Target, endoribonuclease YbeY: MTRGPIFLNVGISYGLPRTKLPAAVSFRKWVAATLQGRIRKADLAIRIVDEKEGRALNYHYRNKDYATNVLSFPAQLPEPLPKALKIPLLGDIVMCAPVIAREAAEQGKSLSAHYAHLTVHGTLHLLGWNHEDHQEADAMEQLEREILANLGISDPYLEEY

Starting nanobody, numbered sequentially: QVQLQESGGGLVQAGDSLRLSCTTSGSNFRSFYFGWFRQAPGEEREFGASISIVGTTYYADSVKGRFTISRDNAKNTVYLQMNSLKAEDTAVYYCAAVDMALARRGPAPAYWGQGTQVTVSS

Predicted complex (target, then binder):
Amino acid sequence: MTRGPIFLNVGISYGLPRTKLPAAVSFRKWVAATLQGRIRKADLAIRIVDEKEGRALNYHYRNKDYATNVLSFPAQLPEPLPKALKIPLLGDIVMCAPVIAREAAEQGKSLSAHYAHLTVHGTLHLLGWNHEDHQEADAMEQLEREILANLGISDPYLEEY
Amino acid sequence: QVQLQESGGGLVQAGDSLRLSCTTSGSNFRSFYFGWFRQAPGEEREFGASISIVGTTYYADSVKGRFTISRDNAKNTVYLQMNSLKAEDTAVYYCAAVDMALARRGPAPAYWGQGTQVTVSS
């Protein structure tokens, strides 16, 4: 039996013009699908960035001097933890629009499907999922496939021909 | 070693505004997740506001709409703008930080300032 609705607050910040970017409602839908059956209340933020900002963030956070498609920043509040927070704060997801667009074109994916996959991927990282070894990667990818299938989105890891 | 230094506290009247500053020593400011906490005498330290590495802010209900946290990466400074102050805002205010680059590799310690006193008289 499906439980009641997820109480979800997703703030979307666009660091570049929105004309070719998914609407905020799409990001909320993809996050909600990822949280279904796992967390009933969540607060998180998604920021869509250009290549310059994406490169700077990846440099400061991971010491890598290039823009990557998605970065996840789990919330790290100092002790004592804020009991006044009524909704669990998961953290931030940063998505680099030019990188995502290039990847979608190179992989023959619709832009919307690629954004959905990366949003699911980034949200799972905020929940503590990891892909540092082969077993972890396989488990995370299988979960991503299941979530995306429920959204009506094709398997992002399918290899053809 | 990271050191945090708060300033800007003082004695004000209810309804007044104050701006607190927290400066850091060191080169890691851009990778820090910052928070402002406060502690009234005899009470537990409580969360006030936070600002993430990408500028996302979060506030305790007791200060939402009255307080604004911000950061200036060029000055290695975090601010807390406190408006419409009330007597219950009287506390020592602490700046705290977590280095998010270290937090990727495992548990990271919090750095704390020494605190700055804010006293709001009616």

All structures and binding effects here are computed, and experiments would be needed to confirm them.

## Trial 1: Y33Q and T56S

Problem: The binder's Tyr33 (CDR1) rests on target Leu77, while its Thr56 (CDR2) touches target Ala45 and hydrogen-bonds to Asp92. What do Y33Q and T56S do?

Solution: Predicted affinity is higher, making this the baseline, the best design so far. Gln33 hydrogen-bonds to the target's Gln76 backbone, and Ser56 keeps the Asp92 bond. The new bond may explain the gain, though neither swap is tested alone.

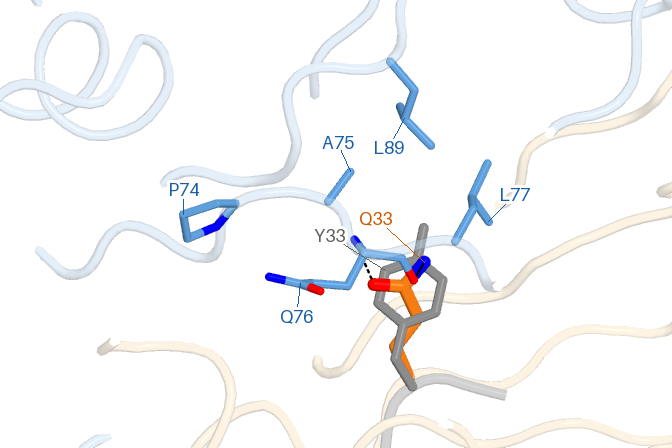
Y33Q, with the old side chain gray, the new one orange, and target residues including Gln76 and Leu77 blue. Only one of the repeated predictions is pictured each time, with dashes for its possible hydrogen bonds; only those that persist from model to model count as bonds in the text.

## Trial 2: R104I

Problem: Arg104 in CDR3 lies against target Tyr61 and Arg62. How does isoleucine compare?

Solution: The modelled interface deteriorates. Ile104 touches target Tyr61 and Phe73 but loses Arg62, suggesting that arginine's reach matters.

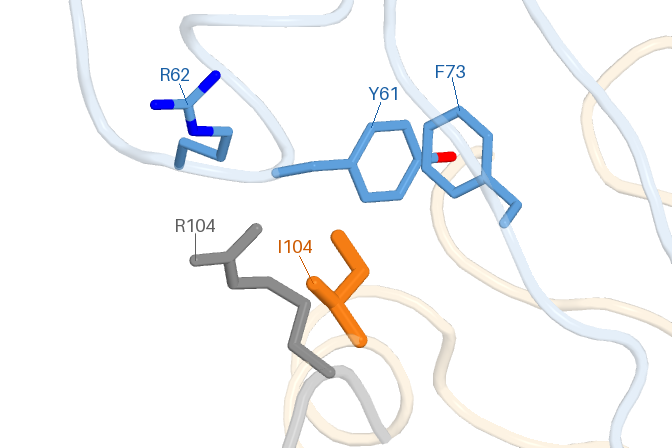
R104I beside target Tyr61, Arg62 and Phe73.

## Trial 3: Y58R

Problem: Tyr58 in CDR2 contacts target Asp43 and Leu89. What happens with arginine here?

Solution: The swap is predicted to be helpful and joins the baseline. Arg58 keeps both contacts and forms a salt bridge with Asp43. Pairing these charges probably outweighs the loss of binder Ser56's bond to target Asp92.

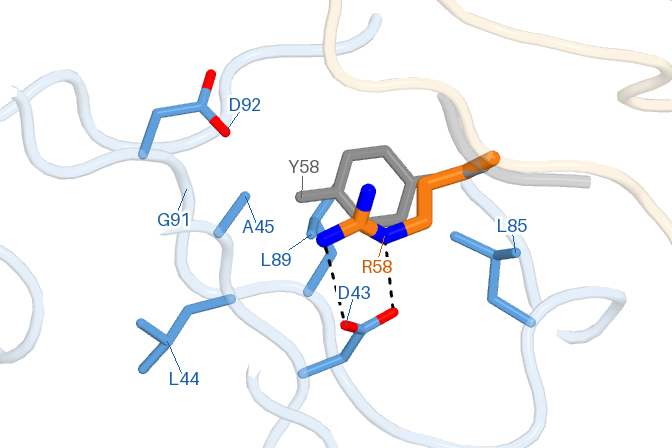
Y58R near target Asp43 and Leu89.

## Trial 4: R105T

Problem: Arg105 in CDR3 makes no lasting contact with the target. Does R105T matter?

Solution: It is predicted to be harmless, and the baseline stays. Thr105 also finds no steady partner, which likely explains the indifference.

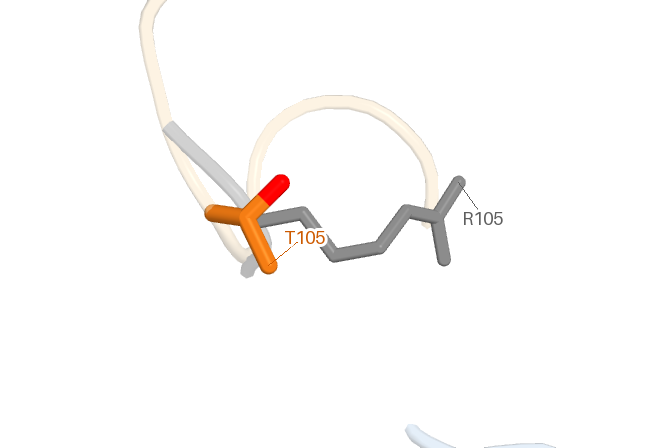
R105T, with no target residue close enough to draw.

## Trial 5: S50D and V54F

Problem: In CDR2, Ser50 grazes target Leu77, while Val54 nestles against target Leu57, Asp92 and Val94. What follows from S50D with V54F?

Solution: The pair is predicted to be severely damaging and is discarded. The nanobody can no longer be placed reliably on the target, so contacts cannot explain why. A charge near Leu77 or crowding by phenylalanine could be responsible.

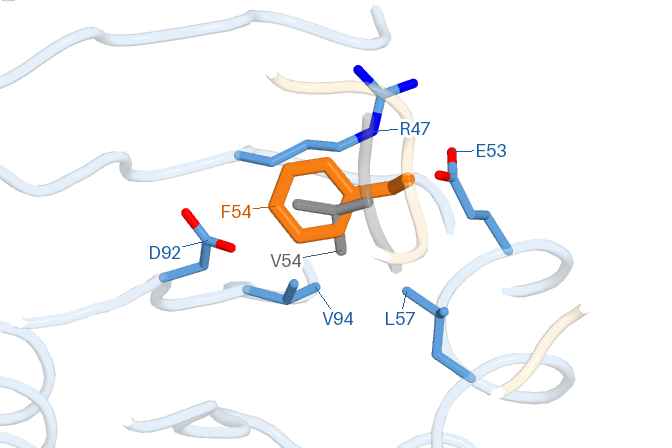
V54F among target Leu57, Asp92 and Val94.

## Trial 6: R104Q

Problem: Can glutamine stand in for binder Arg104 against target Tyr61 and Arg62?

Solution: Predicted affinity is lower, so arginine stays. Gln104 retains only Tyr61, so a shorter polar side chain apparently cannot span both partners.

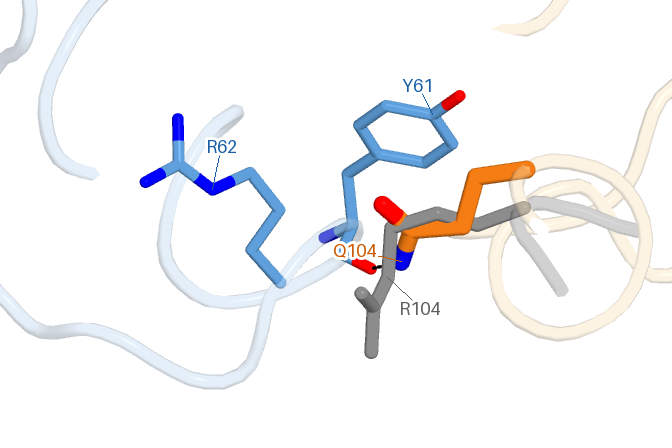
R104Q beside target Tyr61 and Arg62.

## Trial 7: R58K

Problem: Binder Arg58 pairs with target Asp43 and leans on Leu89. How does lysine fare?

Solution: Predicted affinity is about the same, and the baseline keeps arginine. Lys58 preserves the salt bridge and the Leu89 contact, suggesting that a long, positive side chain is what counts.

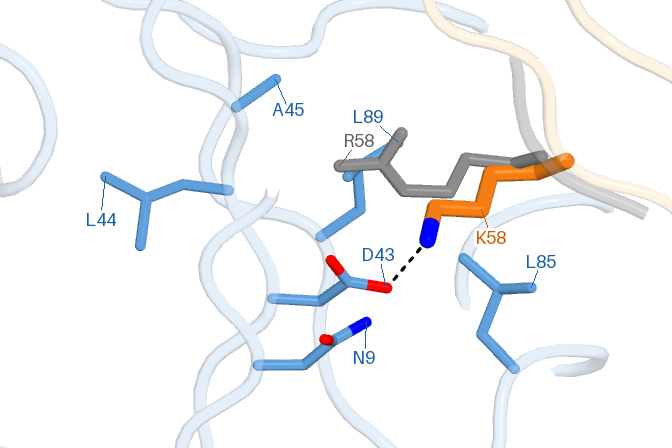
R58K near target Asp43 and Leu89.

## Trial 8: S31T and A110G

Problem: Ser31 in CDR1 touches target His60, and Ala110 in CDR3 touches target Pro78. What do S31T and A110G change?

Solution: The pair is predicted to be tolerated but is not adopted. Thr31 still meets His60, while Gly110 hardly reaches Pro78. Hydrogen bonds gained and lost elsewhere may balance out.

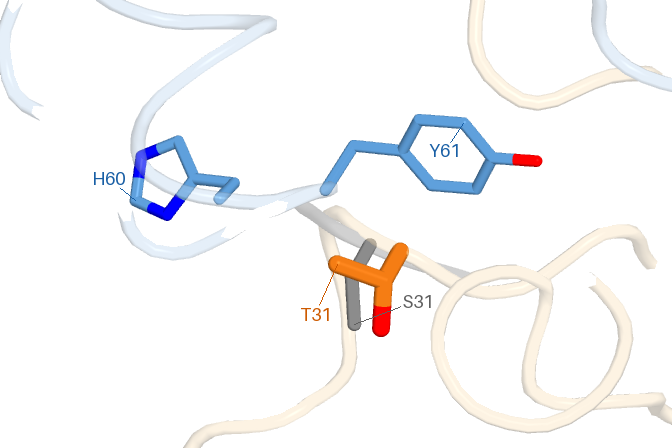
S31T beside target His60 and Tyr61.

## Trial 9: F34V and S56N

Problem: Phe34 in CDR1 brushes target Leu77, and Ser56 in CDR2 now only skims target Ala45 and Asp92. How do F34V and S56N fare?

Solution: This variant is expected to be a weaker binder and is dropped. Asn56 contacts both partners and hydrogen-bonds to Asp92, while Val34 has no steady partner. These contacts do not explain the decline. Shrinking residue 34 might disturb the nanobody's own packing.

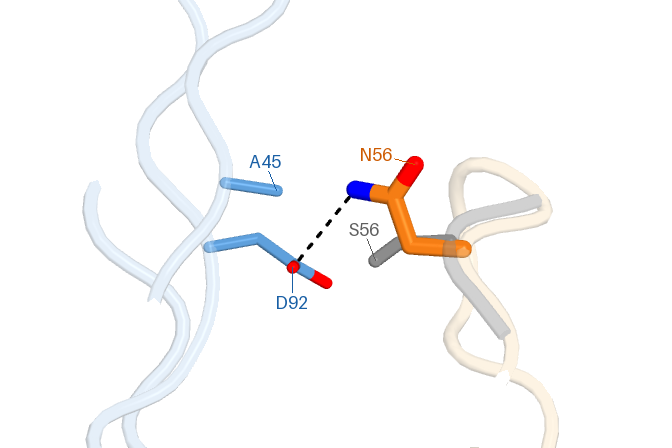
S56N beside target Ala45 and Asp92.

## Trial 10: R104L

Problem: What if leucine replaces binder Arg104 alongside target Tyr61 and Arg62?

Solution: The swap is predicted to be harmful, leaving the baseline in place. Leu104 touches Tyr61 alone. Isoleucine, glutamine and leucine all lose Arg62, which points to a role for arginine's length or its flat guanidinium group.

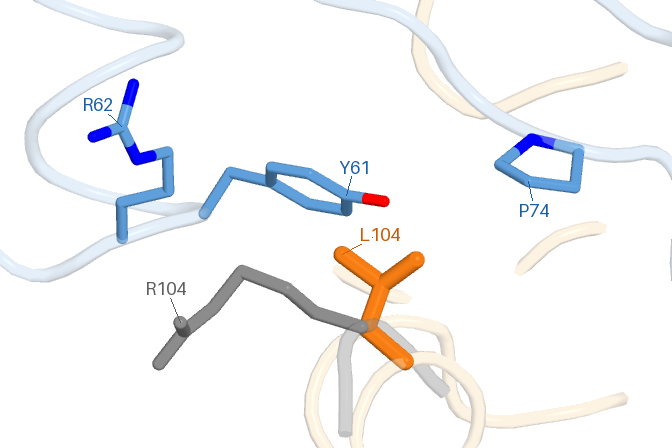
R104L near target Tyr61, Arg62 and Pro74.

## Trial 11: S52A and Y59N

Problem: In CDR2, Ser52 hydrogen-bonds to target Asp92, and Tyr59 lightly touches target Leu85. What comes of S52A with Y59N?

Solution: The modelled interface deteriorates, and neither swap is kept. Ala52 only grazes Asp92, and Asn59 remains marginal at Leu85. Losing serine's bond with little packing in return may be costly, although Y59N could contribute.

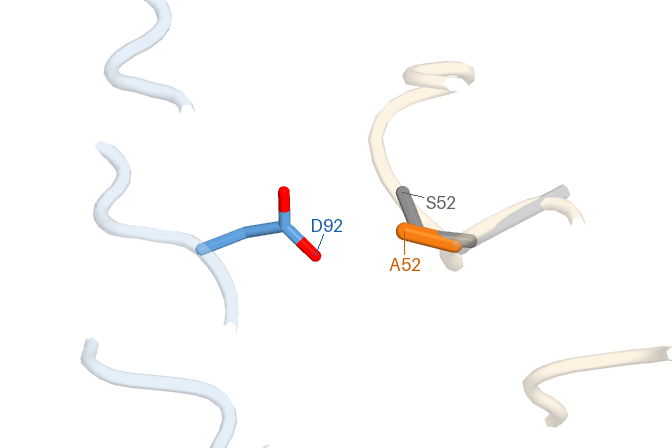
S52A beside target Asp92.

## Trial 12: N28G and A101T

Problem: Asn28 in CDR1 hydrogen-bonds to target His60, and Ala101 in CDR3 sits against target Tyr61. What is the effect of N28G with A101T?

Solution: The modelled interface holds roughly steady, and the baseline stands. Gly28 lets go of His60, while Thr101 keeps Tyr61. Gains elsewhere, including a salt bridge from binder Arg105 to target Glu132, may compensate.

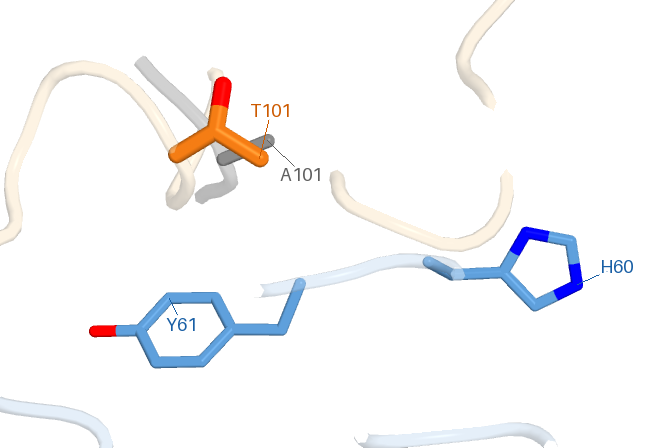
A101T near target His60 and Tyr61.

## Trial 13: F34M and I53E

Problem: Binder Phe34 is in faint contact with target Leu77, and Ile53 in CDR2 rests on target Phe73. How do F34M and I53E play out?

Solution: Predicted affinity is lower, so both are set aside. Met34 still just brushes Leu77. Glu53 touches target Tyr61 and Phe73, and its backbone hydrogen-bonds to Tyr61, but its negative charge lies near target Asp92. Repulsion is plausible, though both variants that replace Phe34 decline, so that loss may also matter.

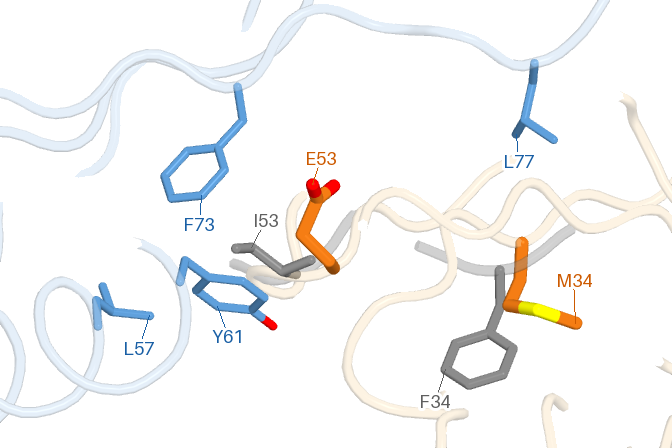
I53E and F34M with target Tyr61, Phe73 and Leu77.

## Trial 14: S52Y and L102E

Problem: Binder Ser52 hydrogen-bonds to target Asp92, while Leu102 in CDR3 has no steady target partner. What do S52Y and L102E bring?

Solution: This variant is expected to be a much stronger binder and becomes the baseline. Tyr52 gives up the Asp92 bond and settles against target Leu77 and Leu89, while Glu102 makes no lasting contact. An aromatic ring covering these hydrophobic leucines is a plausible reason, but the two swaps' effects cannot be separated.

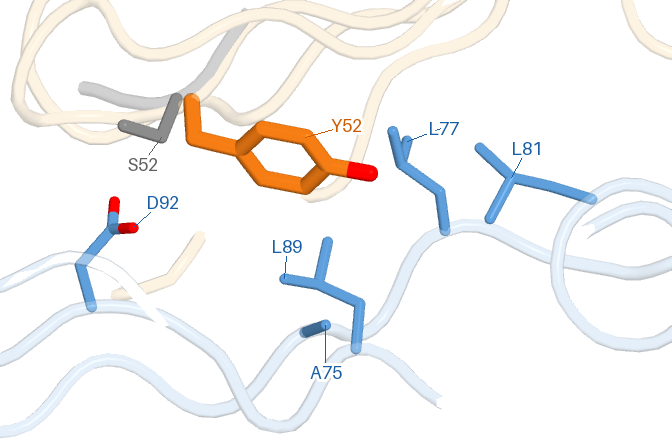
S52Y among target Leu77, Leu89 and Asp92.

## Trial 15: S31Y

Problem: Ser31 in CDR1 now scarcely reaches target His60. What does tyrosine do here?

Solution: It is predicted to be damaging, so serine stays. Tyr31 contacts target Leu57 and His60, but binder Asn28, Arg30 and Ala101 lose contacts with target His60 or Tyr61. The ring may displace its neighbours more than the smaller threonine does.

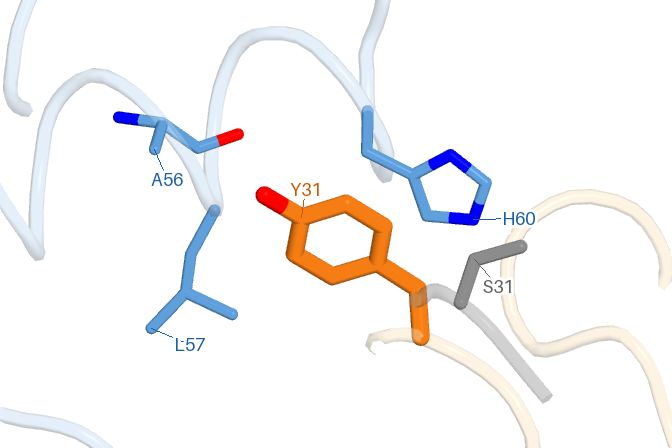
S31Y near target Ala56, Leu57 and His60.

## Trial 16: M100R

Problem: Met100 in CDR3 lies among target Tyr61, Phe73, Pro74 and Gln76. How does arginine compare?

Solution: Predicted affinity is lower, and methionine remains. Arg100 hydrogen-bonds to Gln76 and the Pro74 backbone but leaves both aromatic rings. This largely nonpolar patch probably suits methionine better than a charged group.

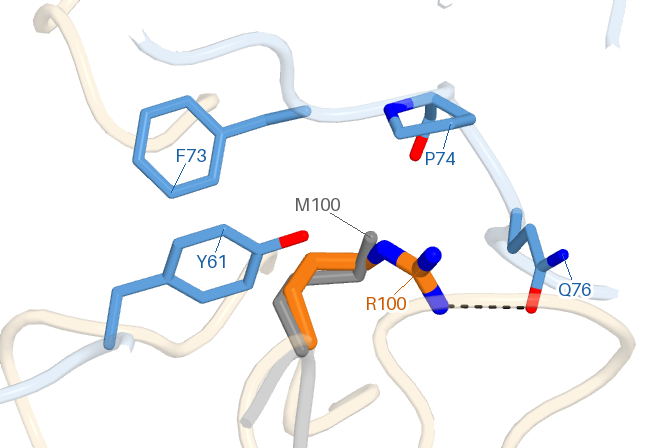
M100R among target Tyr61, Phe73, Pro74 and Gln76.

## What YbeY wants from a binder

The best design carries Y33Q, S52Y, T56S, Y58R and L102E, and its predicted affinity is far higher than the starting nanobody's.

Final sequence: QVQLQESGGGLVQAGDSLRLSCTTSGSNFRSFQFGWFRQAPGEEREFGASIYIVGSTRYADSVKGRFTISRDNAKNTVYLQMNSLKAEDTAVYYCAAVDMAEARRGPAPAYWGQGTQVTVSS

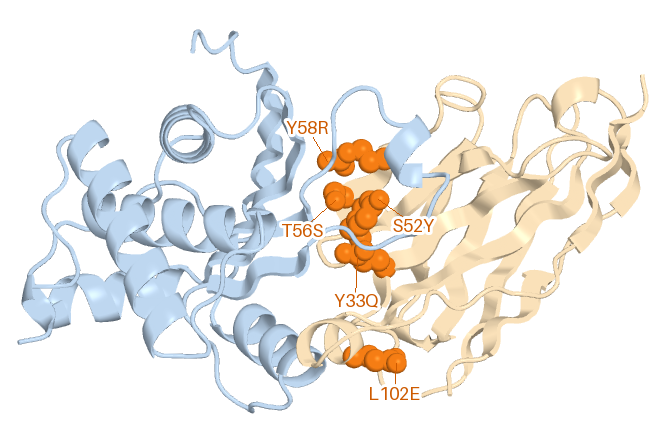
The final complex, with the target pale blue, the binder pale orange and the changed side chains as orange spheres.

In CDR2, the predictions favor a long, positive residue at 58 facing target Asp43. In CDR3, they favor methionine at 100 against target Tyr61 and Phe73, and arginine at 104 spanning target Tyr61 and Arg62.

Paired swaps give less certain support for an aromatic residue at binder position 52 over target Leu77 and Leu89, glutamine at 33 bonding to the target backbone, and compact hydrophobic residues at 53 and 54. The modelled framework also takes part, with Phe37, Phe47 and Trp112 covering the target from Pro78 to Ala84, and Glu44 and Asp61 pairing with target Lys83 and Lys86.

The predictions disfavor a bulky ring at binder position 31, arginine at 100 and shorter side chains at 104. More tentatively, they argue against acids at 50 or 53, alanine at 52, phenylalanine at 54 and replacing Phe34.